# Antibody substitutions at the surface of a HicA family toxin

The target is a bacterial type II toxin-antitoxin system HicA family toxin: MNLVYSCVLCIITHTNSADIIKRLKADGWYRLNTVGSHHQFKHPTKPGKVTVPHPKKDLPEPTLRSIMKQAGLK

The starting antibody Fv, numbered sequentially along its heavy (H:) and light (L:) chains, is: VH: QVQLQESGPGLVKPSETLSLTCAVSGYSISSRYYWGWIRQPPGKGLEWIGSIYPSGVTFYNPSLKSRVTISVDTSKNQFSLKLSSVTAADTAVYYCAGGYTPAYGFDNWGQGTLVTVSS VL: QSVLTQPPSVSAAPGQKVTISCSGSSSNIGYEDVSWYQQLPGTAPKKLIYDDNKRPSGIPDRFSGSKSGTSATLGITGLQTGDEADYYCGTTLLGGNYVFGGGTKLEIK

All structures and binding outcomes here are computed predictions, with no affinity measurements behind them.

## CDR-L3 and CDR-L1

What does L:G95Y+L:G96M do to the starting design?

Prediction: The variant is expected to be a far weaker binder. In CDR-L3, L:G95 makes a backbone-to-backbone hydrogen bond with target R31 (target residues carry no prefix), and L:G96 grazes Y30 and R31. With both replaced, no reliable pose emerges. Bulk may crowd or reshape the loop, but neither substitution can be singled out.

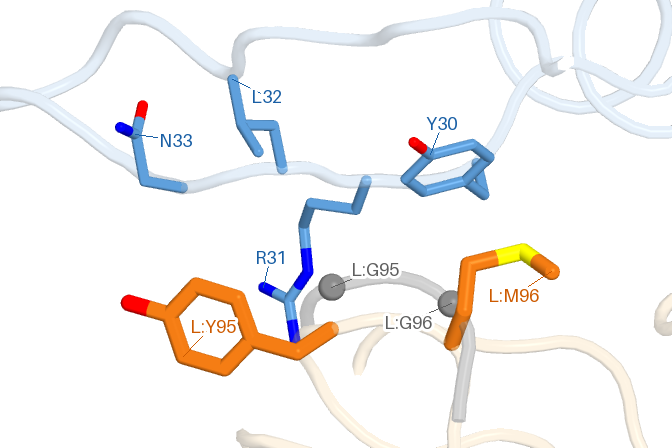
L:G95Y+L:G96M beside target Y30, R31, L32 and N33, with old side chains gray, new ones orange and target residues blue. Here and below, any dashes link polar atoms that lie close in one sampled model; some don't hold up in repeat predictions, and the text doesn't count them.

How does L:E32Q fare?

Prediction: It is expected to hurt. This CDR-L1 glutamate forms salt bridges with K25 and R31, whereas neutral glutamine offers just a hydrogen bond to R31. L:D33 picks up K25, but that apparently cannot make up for the lost charge.

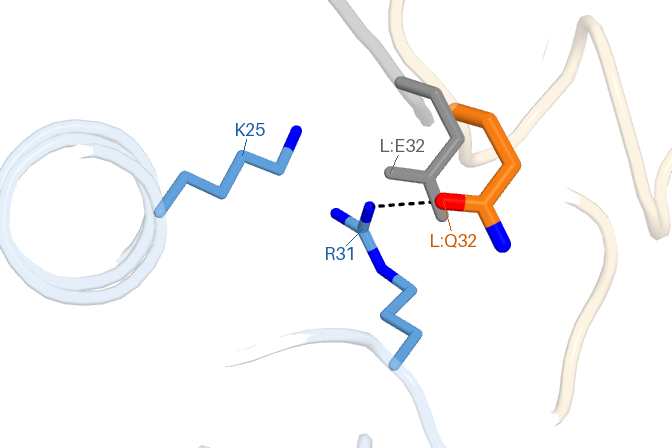
L:E32Q with target K25 and R31.

What follows from L:L94I?

Prediction: It is predicted to be tolerated. Isoleucine lies against R31, L32 and N33 just as leucine does, so either hydrophobic shape seems to fit this target strand.

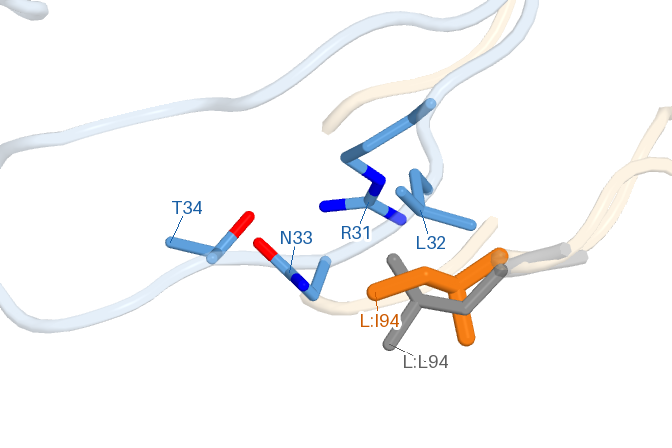
L:L94I with target R31, L32, N33 and T34.

What is the effect of L:G95N?

Prediction: The variant is about level with the current lead, still the starting design. The hydrogen bond to R31 survives, as suits a bond made by the backbone rather than the side chain.

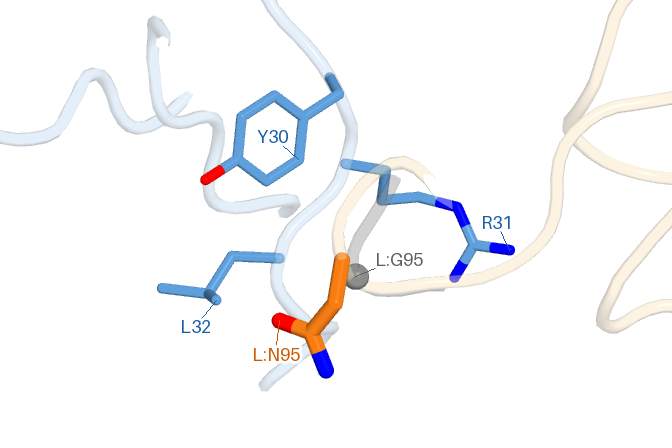
L:G95N with target Y30, R31 and L32.

## CDR-H1 and CDR-L3

How does H:R32W+L:G96E compare?

Prediction: The pair is predicted to be severely damaging. In the current lead, H:R32 of CDR-H1 hydrogen-bonds to the backbone of A26 and D27, while L:G96 sits at the edge of the interface. The variant has no dependable pose, so contacts cannot show which substitution is responsible.

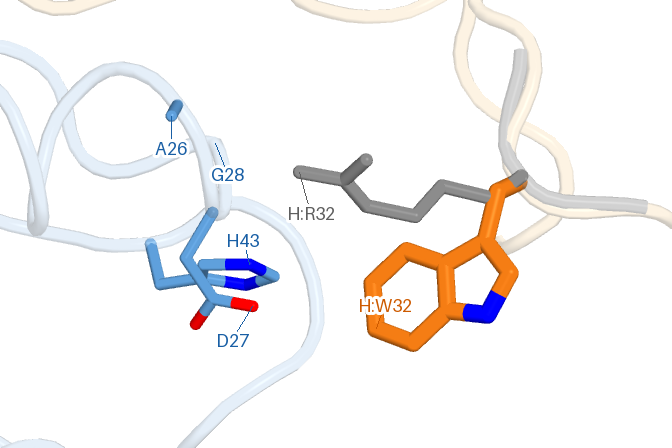
H:R32W overlaid on the earlier design's pose, with target A26, D27, G28 and H43.

What happens with H:R32T?

Prediction: It is expected to make little difference. The short threonine loses arginine's hydrogen bonds and makes no lasting target contact, which suggests those bonds are dispensable.

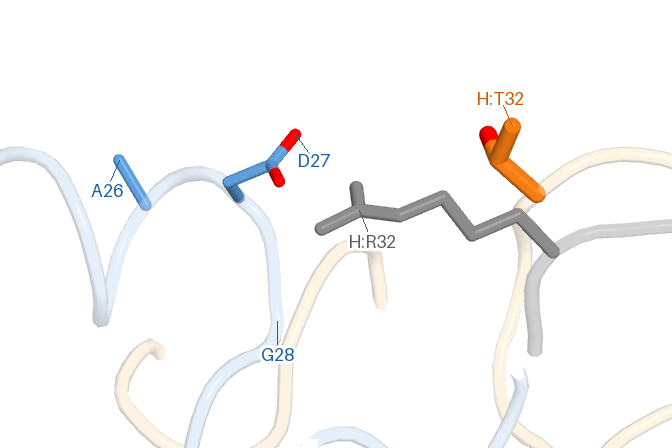
H:R32T with target A26, D27 and G28.

What comes of H:R32W+L:G95Y?

Prediction: The variant is inferior by the score. Tryptophan gives up arginine's contacts. Tyrosine keeps the R31 backbone bond and touches L32, while neighboring L:L94 loses N33. Both substitutions appeared in the variants lacking a pose, yet together they retain one, casting suspicion on the replacement of L:G96 in those cases.

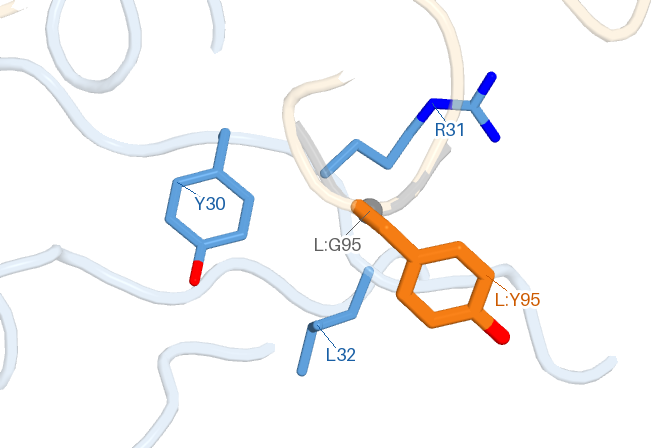
L:G95Y with target Y30, R31 and L32.

## Around the target helix

How does L:D33K perform?

Prediction: A much weaker binder is expected. The CDR-L1 aspartate pairs with K22, and with lysine in its place no credible pose is found. Repulsion from K22 and nearby K25 is a likely cause.

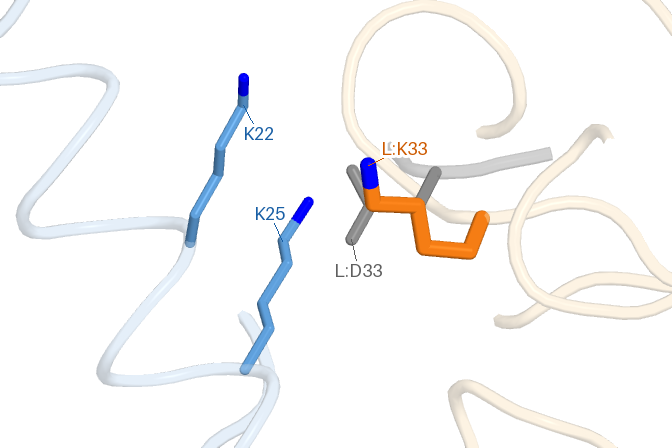
L:D33K with target K22 and K25.

What does L:D51G do?

Prediction: This substitution is predicted to be damaging. The CDR-L2 aspartate also forms a salt bridge with K22, and glycine has no side chain to offer. Having L:D33 and L:D52 nearby does not seem to make this acid redundant.

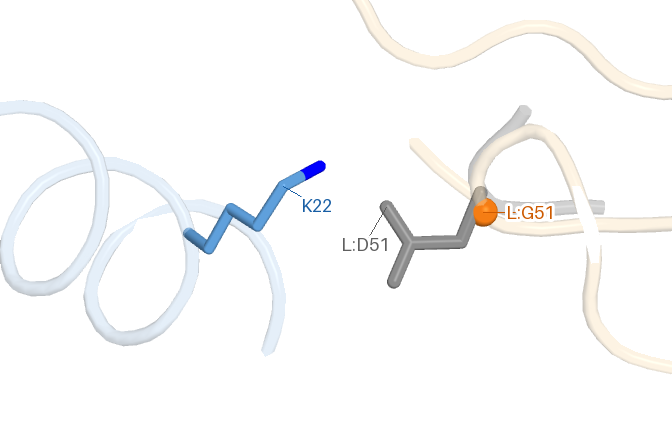
L:D51G with target K22.

Where does H:A103T+L:L94I stand?

Prediction: It is expected to bind more weakly. Threonine in CDR-H3 rests against K25 as alanine does, and isoleucine keeps leucine's contacts. Because L:L94I alone is neutral, H:A103T is the likelier cause, though the contacts do not reveal why.

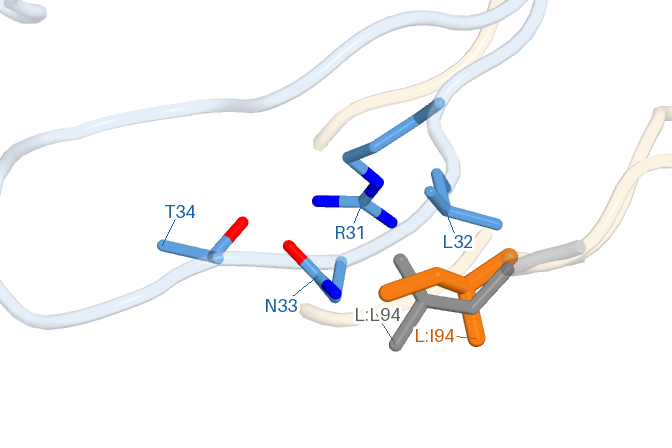
L:L94I with target R31, L32, N33 and T34.

What is the effect of L:Y31F?

Prediction: It is predicted to be advantageous, and the variant becomes the current lead. The CDR-L1 tyrosine lies against R31, H39 and H54 and bonds to K25 through its backbone. Phenylalanine keeps all of this and adds packing with I21, K25 and F41, while L:D33 gains a salt bridge to K25. Without its hydroxyl, the ring may settle better into this partly hydrophobic pocket.

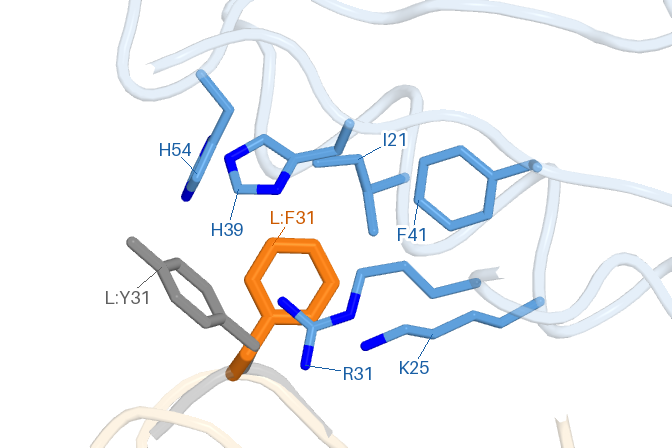
L:Y31F with target I21, K25, R31, H39, F41 and H54.

How does H:Y104D fare?

Prediction: Relative to the current lead, which carries L:Y31F, it is expected to hurt. The CDR-H3 tyrosine covers A26, whereas aspartate finds no steady partner. The H:T101 bond to K25 and the L:D52 bridge to K22 also disappear. A small charged group is probably a poor match for alanine's methyl.

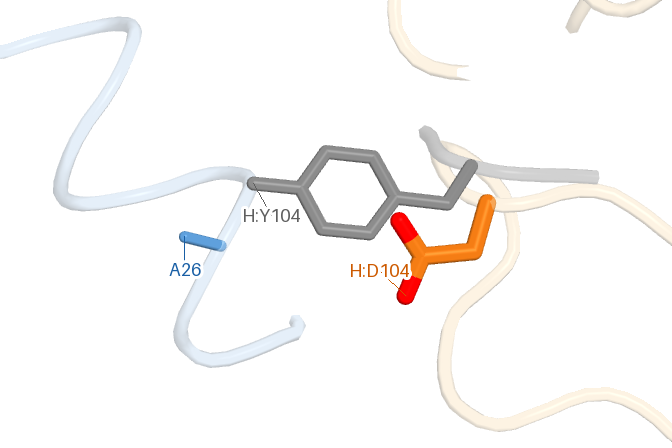
H:Y104D with target A26.

## CDR-H2, CDR-H3 and the light-chain loops

What follows from L:D51E+L:L94S?

Prediction: The pair is predicted to be tolerated. Glutamate only brushes K22, L:D33 and L:D52 lose their bridges to it, and positively charged L:K54 comes close to it. Serine trades leucine's packing for a hydrogen bond to the L32 backbone. That bond may compensate, but the contacts do not readily explain the even result.

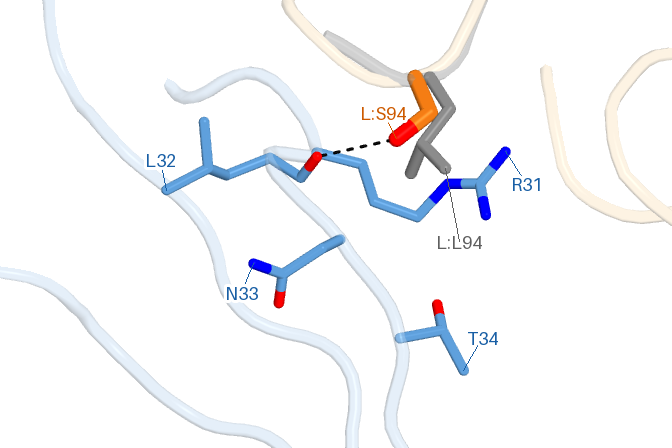
L:L94S with target R31, L32, N33 and T34.

What happens with H:T101S?

Prediction: The variant is inferior by the score. Serine preserves this CDR-H3 threonine's hydrogen bond to the K25 backbone but loses its packing on A26, and the L:D52 bridge to K22 goes too. The missing methyl group seems to matter.

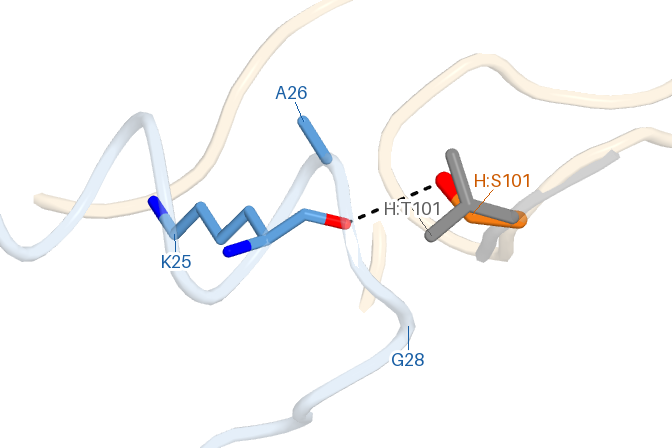
H:T101S with target K25, A26 and G28.

How does H:P102G+L:D51Y compare?

Prediction: It is expected to hurt greatly. H:P102 has no steady target contact, L:D51 pairs with K22, and the variant yields no trustworthy pose. Glycine could loosen CDR-H3, and tyrosine puts bulk where a charge was, but their effects cannot be separated.

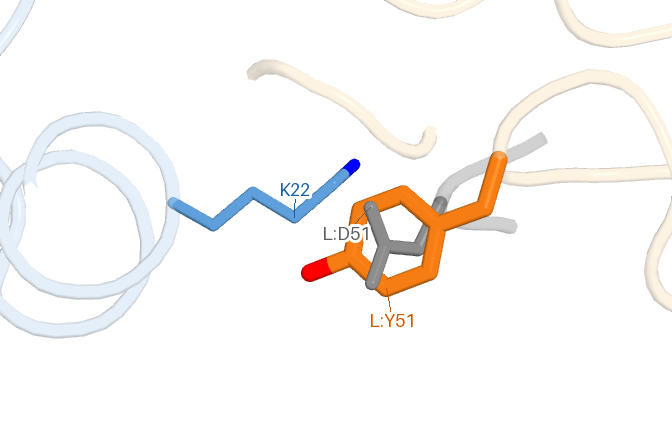
L:D51Y with target K22.

What comes of H:S55N+H:Y104F?

Prediction: Binding is expected to stay much the same. In CDR-H2, serine only skims P44 and T45, whereas asparagine bonds to the P44 backbone and leans on T45. However, H:V57 loses touch with P44. Phenylalanine still covers A26, suggesting that the ring at H:104 matters more than the hydroxyl.

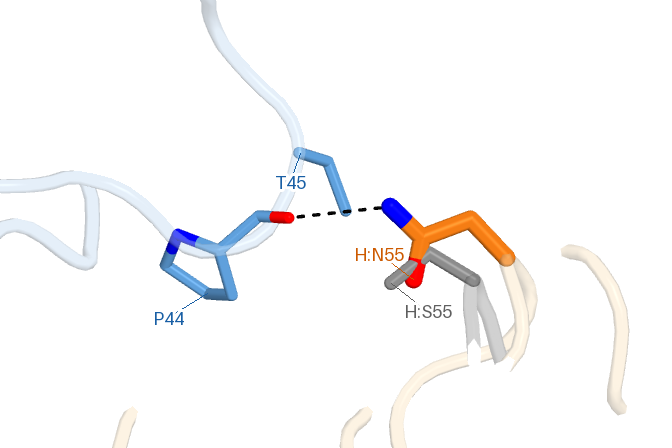
H:S55N with target P44 and T45.

Where does H:F59K+L:D33W stand?

Prediction: The variant is expected to be a weaker binder. Lysine in CDR-H2 keeps phenylalanine's contact with Y30 and adds a hydrogen bond. Tryptophan lies against K22 and K25 in place of aspartate's salt bridges, and L:D51 and L:D52 also lose K22. The lost charge pairing is a plausible cause, though neither substitution is tested alone.

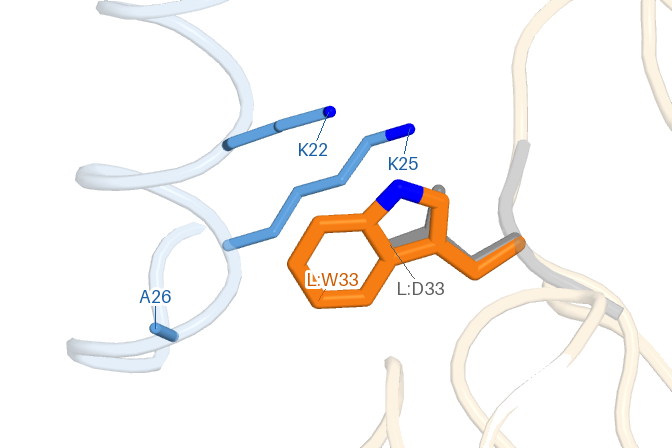
L:D33W with target K22, K25 and A26.

What does H:T101V+L:L94I do?

Prediction: The variant is superior by the score and becomes the current lead. Valine gives up threonine's K25 hydrogen bond and A26 contact and settles against G28, while isoleucine keeps leucine's contacts. The earlier neutral result for L:L94I points toward valine, but H:T101V is never tested alone. Together with the serine result, this suggests that branched, nonpolar bulk counts for more at H:101 than a hydroxyl.

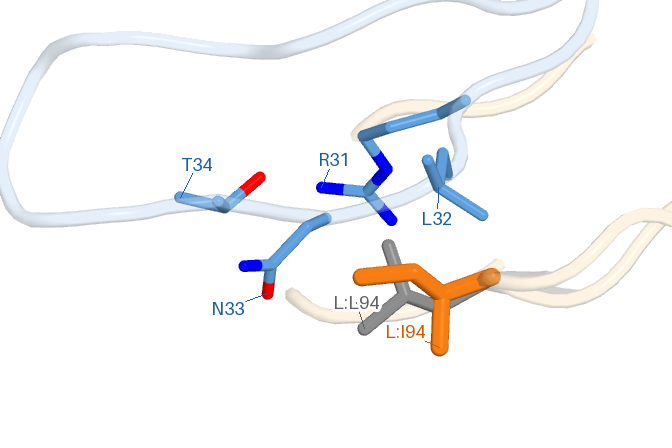
L:L94I with target R31, L32, N33 and T34.

## The whole interface

The best design overall carries H:T101V+L:Y31F+L:L94I. It is expected to be a far stronger binder than the starting design, and its interface is modelled with moderate confidence.

Its sequence is: VH: QVQLQESGPGLVKPSETLSLTCAVSGYSISSRYYWGWIRQPPGKGLEWIGSIYPSGVTFYNPSLKSRVTISVDTSKNQFSLKLSSVTAADTAVYYCAGGYVPAYGFDNWGQGTLVTVSS VL: QSVLTQPPSVSAAPGQKVTISCSGSSSNIGFEDVSWYQQLPGTAPKKLIYDDNKRPSGIPDRFSGSKSGTSATLGITGLQTGDEADYYCGTTLIGGNYVFGGGTKLEIK

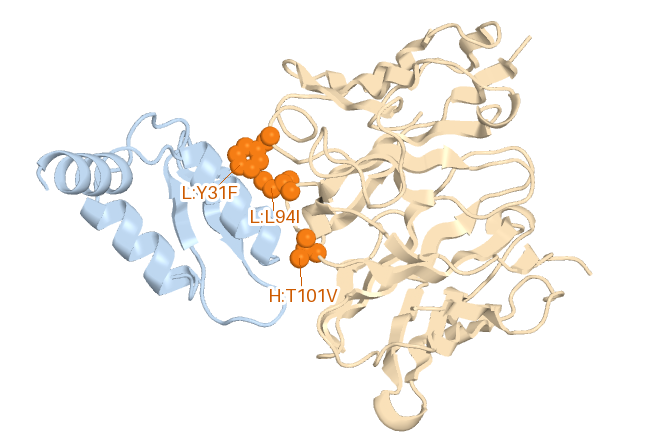
The final complex, with the target pale blue, the binder pale orange and side chains that differ from the start as orange spheres.

What does this target want from a binder?

The predictions favor acidic side chains facing the target's K22, K25 and R31, supplied by L:E32, L:D33, L:D51 and L:D52. Beside them, they favor phenylalanine at L:31, in the pocket lined by I21, H39, F41 and H54. In CDR-H3, the preferred set is valine at H:101 against G28, alanine at H:103 against K25 and an aromatic ring at H:104 over A26.

The L:95 backbone bonds to R31 with glycine or asparagine equally well by prediction, and H:32, H:55 and L:94 also allow some variation. The predictions argue against removing the light-chain acids, placing a positive charge at L:33, or putting serine at H:101 or aspartate at H:104. L:G96 and H:P102 are safest left alone, although the evidence for both comes only from paired substitutions.